The surface to be covered lies on a thioredoxin family protein from Anaerolinea thermolimosa. It centres on a short helix offering leucines and a glutamate, flanked by a methionine-bearing loop and a cysteine-bearing stretch near the N-terminus.

Target sequence: MNVKILGSGCASCKSMYNDVTRIVARNGWEVEVEYIQDLEKILAYGVMATPVLVVDEKVAMLGRRGSSKIERVLREAIKMQIS

Starting sequence of the 77-residue minibinder: GPFPYEYFKNLKVRRAYRMRAKKGNEIYVLELEDGRWVVALFSKDGKLLSSAYFDAEEMRPLLENNKDKLEPIEVEQ

In silico complex, binder last:
């Protein structure tokens, strides 16, 4: 599973990245996590704003949300990938 | 390429920038008079591929990270 955070580098974007990395580590998931700040790459996802959570090249979350929501999204994506 | 006025004609643009993207594509970065920013990716053929709005706080690090690639351009409205 590949996880990307699309972010400008603002506080909300960094907070999402930190939440994701903490959640992945806490659960022992083998997940590649990448923080994307390249403007062309961000625009290629067709999103209207940042931060954005992208899981296996699909937009999974727009805007910063609580860590429990982030965890649920990541768990569901891992479950779907295994199946 | 020339500034794509038809796509942004209803925006009050304070300053504008352009940067080169892959495959001859271009990115336009527009500061609006209300303090928001618009960033738009165009194909080399002038077609709008993607756009997004950013507030000033979101845009500041993007400007810093791309400062050397941004070319100021003249915009008349």
């Amino acid at each position: 599973m590949n996880v990307k955070i699309l972010g400008s580098g603002c506080a909300s974007c960094k907070s999402m990245y930190n939440d994701v990395t903490r959640i992945v580590a806490r659960n022992g998931w083998e997940v590649e996590v990448e923080y994307i700040q390249d403007l062309e790459k961000i625009l290629a996802y067709g999103v209207m704003a940042t931060p954005v959570l992208v899981v296996d090249e699909k937009v999974a979350m727009l805007g910063r949300r609580g860590s429990s929501k982030i965890e649920r999204v990541l768990r569901e994506a891992i479950k779907m990938q295994i199946s | 390429g020339p500034f794509p006025y038809e796509y942004f004609k209803n925006l009050k643009v304070r300053r504008a920038y352009r940067m080169r993207a892959k495959k001859g594509n271009e990115i336009y970065v527009l500061e609006l008079e209300d303090g928001r920013w618009v960033v738009a990716l165009f194909s080399k053929d002038g077609k709008l591929l993607s756009s997004a709005y950013f507030d000033a706080e979101e845009m500041r690090p993007l400007l810093e990270n791309n400062k050397d690639k941004l070319e100021p351009i003249e915009v008349e409205q």

The structures and binding outcomes here are all predictions, with no affinity measurements behind them. Each variant is made from, and compared with, the best design so far, called the reference. The first reference is the starting binder, which has no reliable placement on the target.

What does Val29→Phe do in the binder's second strand?

Result: Predicted binding is essentially unchanged. The larger aromatic side chain leaves the binder's placement uncertain, and the change is dropped.

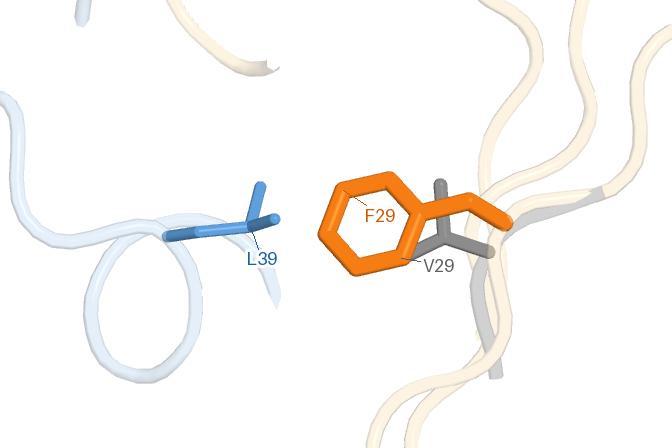
Val29→Phe is shown with target Leu39, with the old side chain gray, the new one orange and the target residue blue. Throughout, dashed lines are the polar contacts of just the one model drawn; some don't hold up in repeat predictions, and the text doesn't count them.

How does Lys22→Arg, in the first strand, fare?

Result: Predicted binding stays about the same. Exchanging one positive side chain for another yields no dependable interface, so Lys22 stays.

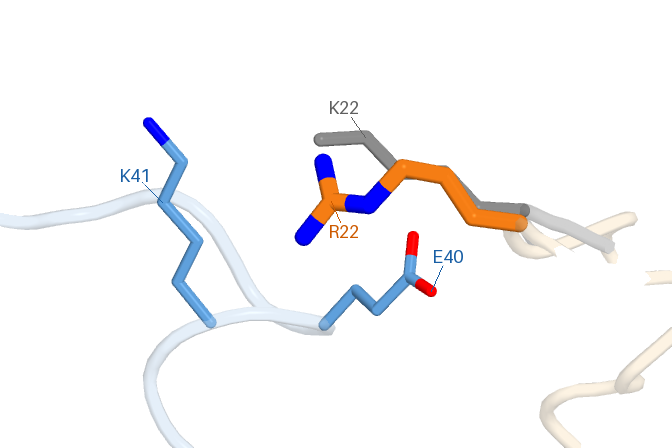
Lys22→Arg is shown with target Glu40 and Lys41.

What follows from Ser51→Asn in the fourth strand?

Result: The change is predicted to be roughly neutral. Neither the hydroxyl nor the amide gives a settled complex, and the starting design remains the reference.

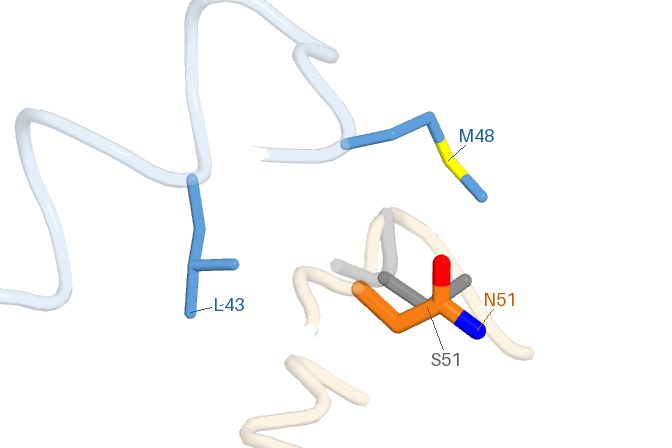
Ser51→Asn appears with target Leu43 and Met48.

What happens with Asn66→His in the second helix?

Result: This change is predicted to stabilize the complex. The binder now takes a defined position, with His66 resting against target Asp38 and Leu39 and hydrogen bonding to the backbone of that leucine. A ring that can both pack and hydrogen bond plausibly suits this boundary between polar and nonpolar surface. His66 is carried forward.

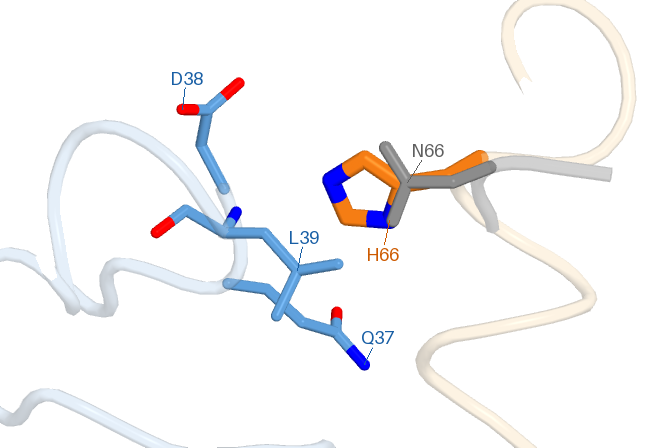
Asn66→His is shown with target Gln37, Asp38 and Leu39.

What is the effect of Ser50→Trp in the fourth strand?

Result: Predicted binding is greatly reduced. In the reference, Ser50 touches target Leu43 and hydrogen bonds to its backbone. With tryptophan the binder can no longer be placed reliably, perhaps because the bulky indole cannot fit where the hydroxyl sits. Ser50 stays.

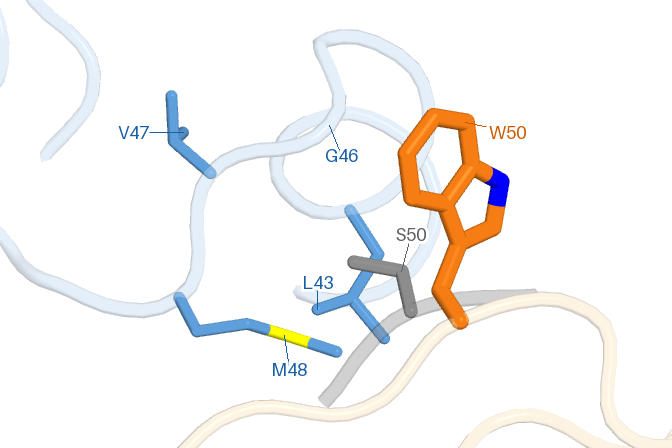
Ser50→Trp appears with target Leu43, Gly46, Val47 and Met48.

What do Lys22→His in the first strand and Ala52→Asn in the fourth do together?

Result: The pair is predicted to destabilize the complex. His22 keeps lysine's packing and backbone hydrogen bond with target Glu40 and adds further hydrogen bonding to it. Asn52 keeps alanine's contact with target Met48, reaches Leu43, and hydrogen bonds to the backbone of Val47 and Met48. Binder Glu58 also gains hydrogen bonds to target Thr50.

However, binder Tyr53 loses its backbone-to-backbone hydrogen bond with target Met48, and binder Phe54 leaves target Thr50. These losses may outweigh the new polar contacts, though neither change can be blamed alone. Both are dropped.

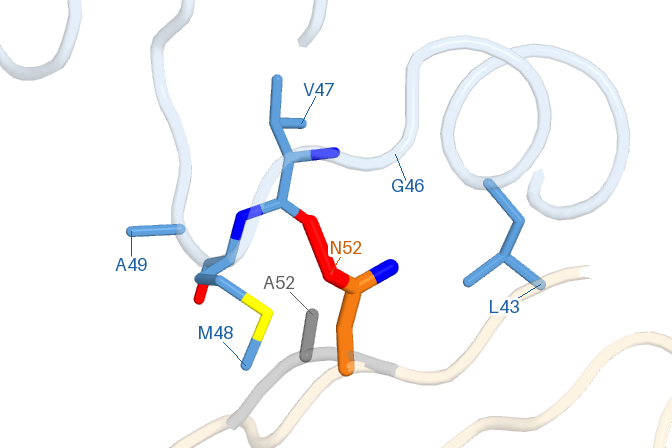
Ala52→Asn is shown with target Leu43 and the stretch from Gly46 to Ala49.

How does a variant with Val39→Met in the third strand and Ser50→Ile in the fourth behave?

Result: Predicted binding is sharply reduced. In the reference, binder Val39 lies against target Leu39 and Leu43, and binder Ser50 bonds to the latter's backbone. With both side chains enlarged, no credible binding arrangement emerges, which suggests crowding. The reference stands.

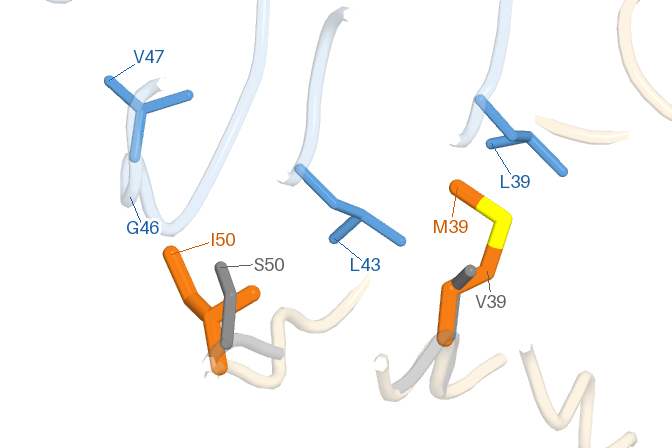
Val39→Met and Ser50→Ile are laid onto the reference's pose, with target Leu39, Leu43, Gly46 and Val47.

What does Ser50→Ile do alone?

Result: Predicted binding is reduced. Isoleucine touches target Leu43 and Gly46 but has no hydroxyl to replace serine's hydrogen bond. Binder Leu41 loses contact with target Leu43, and binder Phe54 with target Thr50, although binder Glu58 gains a hydrogen bond to that threonine's backbone. Position 50 seems to need a small polar group, and serine stays. The milder outcome also implies that Val39→Met adds harm of its own in the preceding pair.

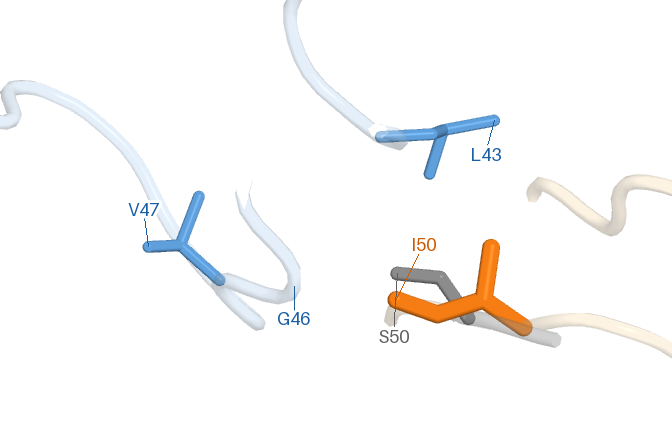
Ser50→Ile appears with target Leu43, Gly46 and Val47.

What comes of Val39→Ala in the third strand?

Result: Predicted binding is improved. Alanine touches target Leu39 and Leu43 just as valine does, so the contacts alone do not explain the gain. A smaller side chain may let the binder's sheet settle more comfortably against the target helix. Ala39 joins the reference.

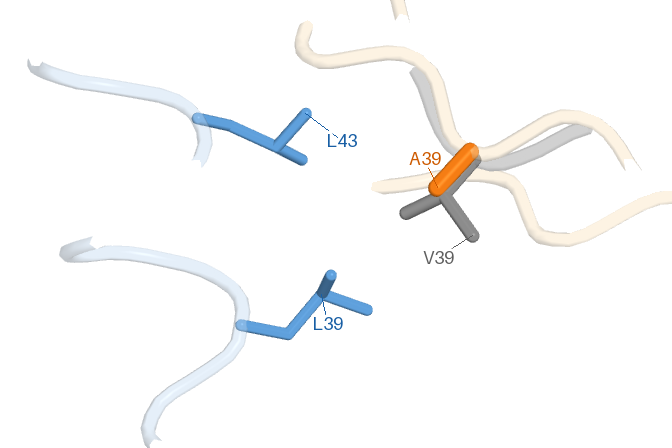
Val39→Ala is shown with target Leu39 and Leu43.

How does the complex respond to Ile27→Glu in the second strand?

Result: The change is predicted to destabilize it severely. Binder Ile27 lies against target Glu40 and Leu43, whereas the glutamate variant has no trustworthy placement. A negative charge is probably unwelcome beside an acid and a nonpolar leucine. Ile27 is retained.

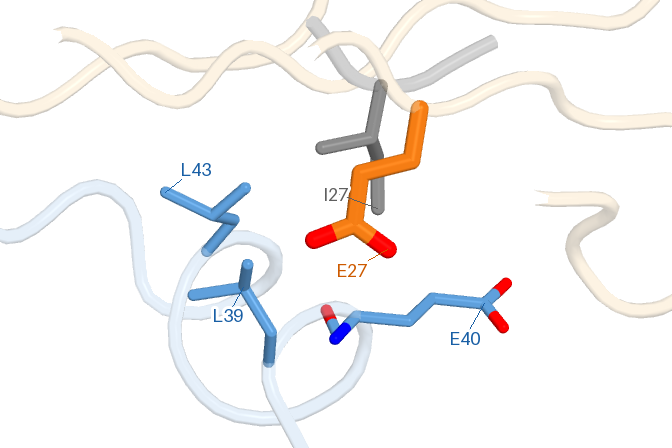
Ile27→Glu appears with target Leu39, Glu40 and Leu43.

What about Ala40→Ile in the third strand?

Result: Predicted binding is much the same. Either side chain only grazes target Leu43, so this position likely contributes little directly. Binder Phe54 gains contact with target Leu39 without evident benefit, and Ala40 stays.

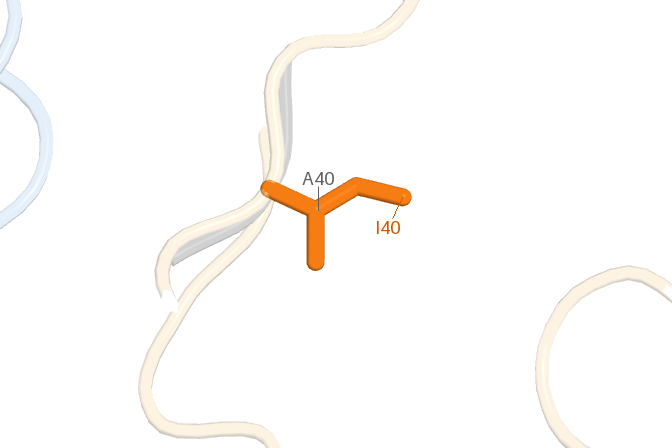
Ala40→Ile is shown with no target residue near enough to draw.

What happens when Leu41→Phe in the third strand accompanies Leu62→Trp in the second helix?

Result: There is a large reduction in predicted binding. Binder Leu41 originally meets target Leu43, while binder Leu62 meets target Ser8 and Leu39. With the aromatic replacements, the binder's position becomes uncertain. Either ring, or both, may be too bulky, and neither is kept.

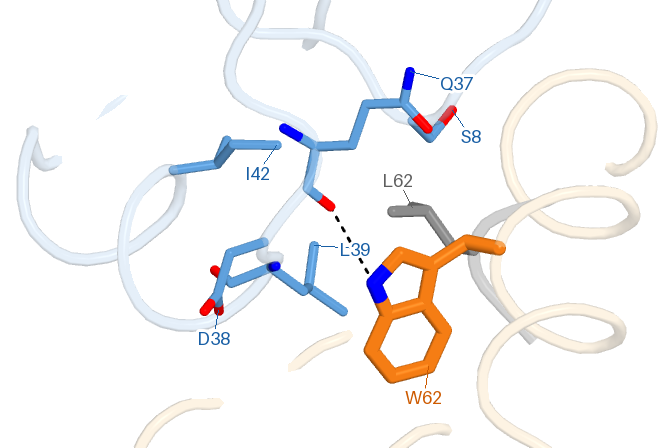
Leu62→Trp is shown with target Ser8, Gln37, Asp38, Leu39 and Ile42.

How does Lys22→His in the first strand fare alongside His66→Arg in the second helix?

Result: Together they are predicted to destabilize the complex. His22 again adds hydrogen bonding to target Glu40. Arg66 forms a salt bridge with target Asp38 but gives up histidine's packing and its hydrogen bond to the target Leu39 backbone. Elsewhere, binder Phe54 reaches target Leu39, and binder Leu62 reaches target Gln37. The ring's fit may be worth more than the charge pair, but Lys22→His, never tested alone, could also be responsible. Both changes are dropped.

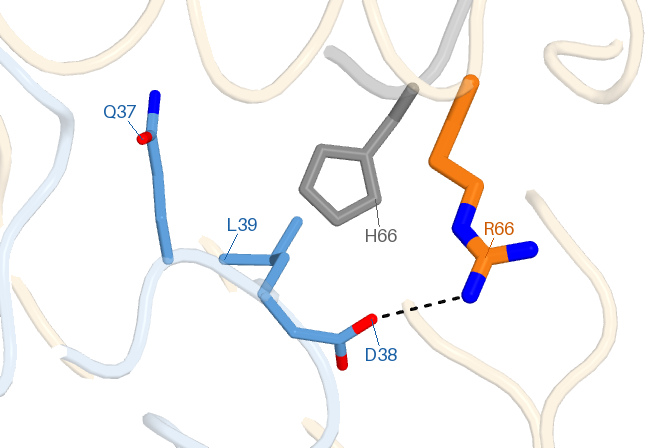
His66→Arg appears with target Gln37, Asp38 and Leu39.

What does Ala39→Tyr do in the third strand?

Result: Predicted binding is strongly reduced. Alanine fits against target Leu39 and Leu43, but tyrosine leaves no well-defined complex. Together with the valine and methionine variants, this points to a tight space. Ala39 remains.

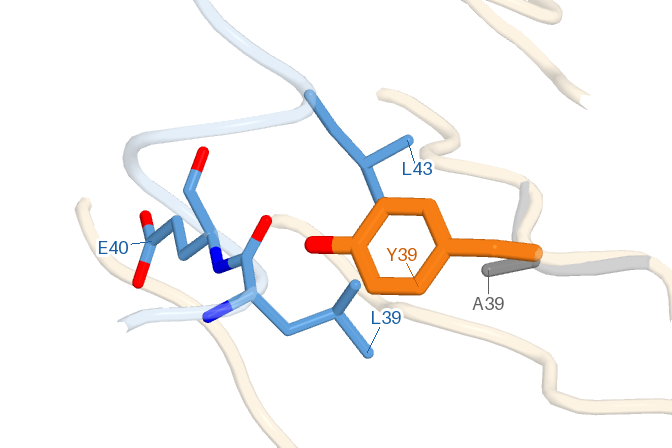
Ala39→Tyr is laid onto the reference's pose, with target Leu39, Glu40 and Leu43.

What is the effect of Asn65→Tyr in the second helix?

Result: Predicted binding is greatly improved. Asparagine only brushes target Ser8 and Gln37, whereas tyrosine lies against Gln37 and Asp38. Its ring probably spans a gap that the shorter amide leaves open. Binder Phe54 gains contact with target Leu39 and binder Pro61 with target Cys10, while binder Ala39 loses touch with target Leu43. Tyr65 is carried forward.

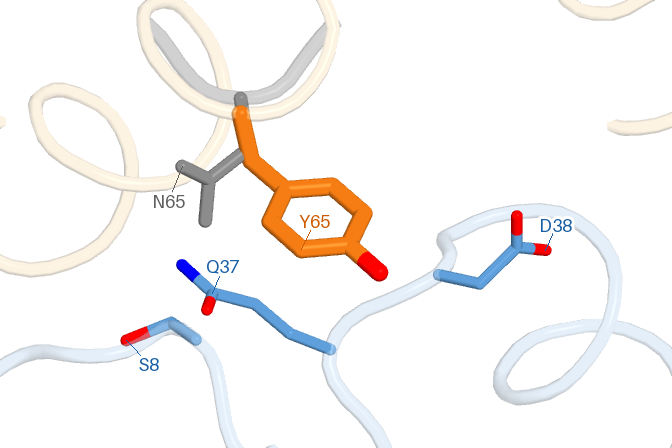
Asn65→Tyr is shown with target Ser8, Gln37 and Asp38.

What follows from combining Leu41→Met in the third strand with Pro61→Phe in the second helix?

Result: The combination is predicted to stabilize the complex. Met41 preserves leucine's contact with target Leu43. Phe61 still covers target Gly9 and Cys10, but lacks proline's contact with Ser8 and its backbone hydrogen bond to Gln37. Binder Glu57 now touches target Cys10, and binder Glu58 trades its backbone hydrogen bond to target Ser8 for packing there and a hydrogen bond to target Thr50. The helix may sit better overall, though the credit cannot be divided between the changes. Both are kept.

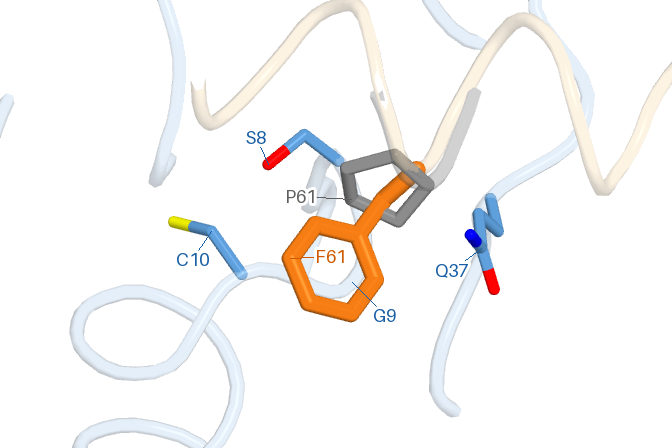
Pro61→Phe appears with target Ser8, Gly9, Cys10 and Gln37.

This variant is the best design overall. It carries Val39→Ala, Leu41→Met, Pro61→Phe, Asn65→Tyr and Asn66→His, its interface is modelled with confidence, and its predicted binding is greatly improved over the start.

Final sequence: GPFPYEYFKNLKVRRAYRMRAKKGNEIYVLELEDGRWVAAMFSKDGKLLSSAYFDAEEMRFLLEYHKDKLEPIEVEQ

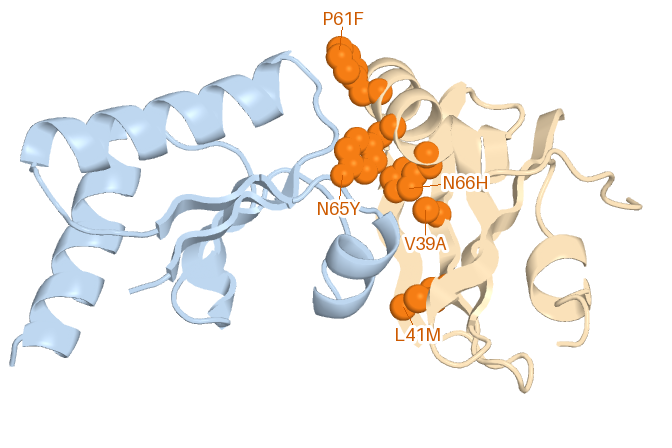
The whole final complex is shown with the target pale blue, the binder pale orange and the side chains that differ from the start as orange spheres.

Against this target, the predictions favor a closely fitted, mostly nonpolar sheet over target Leu39 and Leu43. On the binder, that means a hydrophobic Ile27, a small Ala39, a flexible nonpolar residue such as methionine or leucine at 41, and a small hydrogen bond donor, Ser50. The backbone pairing of binder Tyr53 with target Met48 also appears worth preserving.

On the binder's second helix, they favor rings: His66 against target Asp38 and Leu39, and Tyr65 against target Gln37 and Asp38. Binder Phe61 over target Gly9 and Cys10 is supported only in combination with Met41.

The predictions argue against an acid at binder position 27, bulk at 39 or 50, and large aromatics at 41 and 62 together. They also discourage adding hydrogen bonds or a salt bridge at the cost of existing packing and bonds to the target's backbone.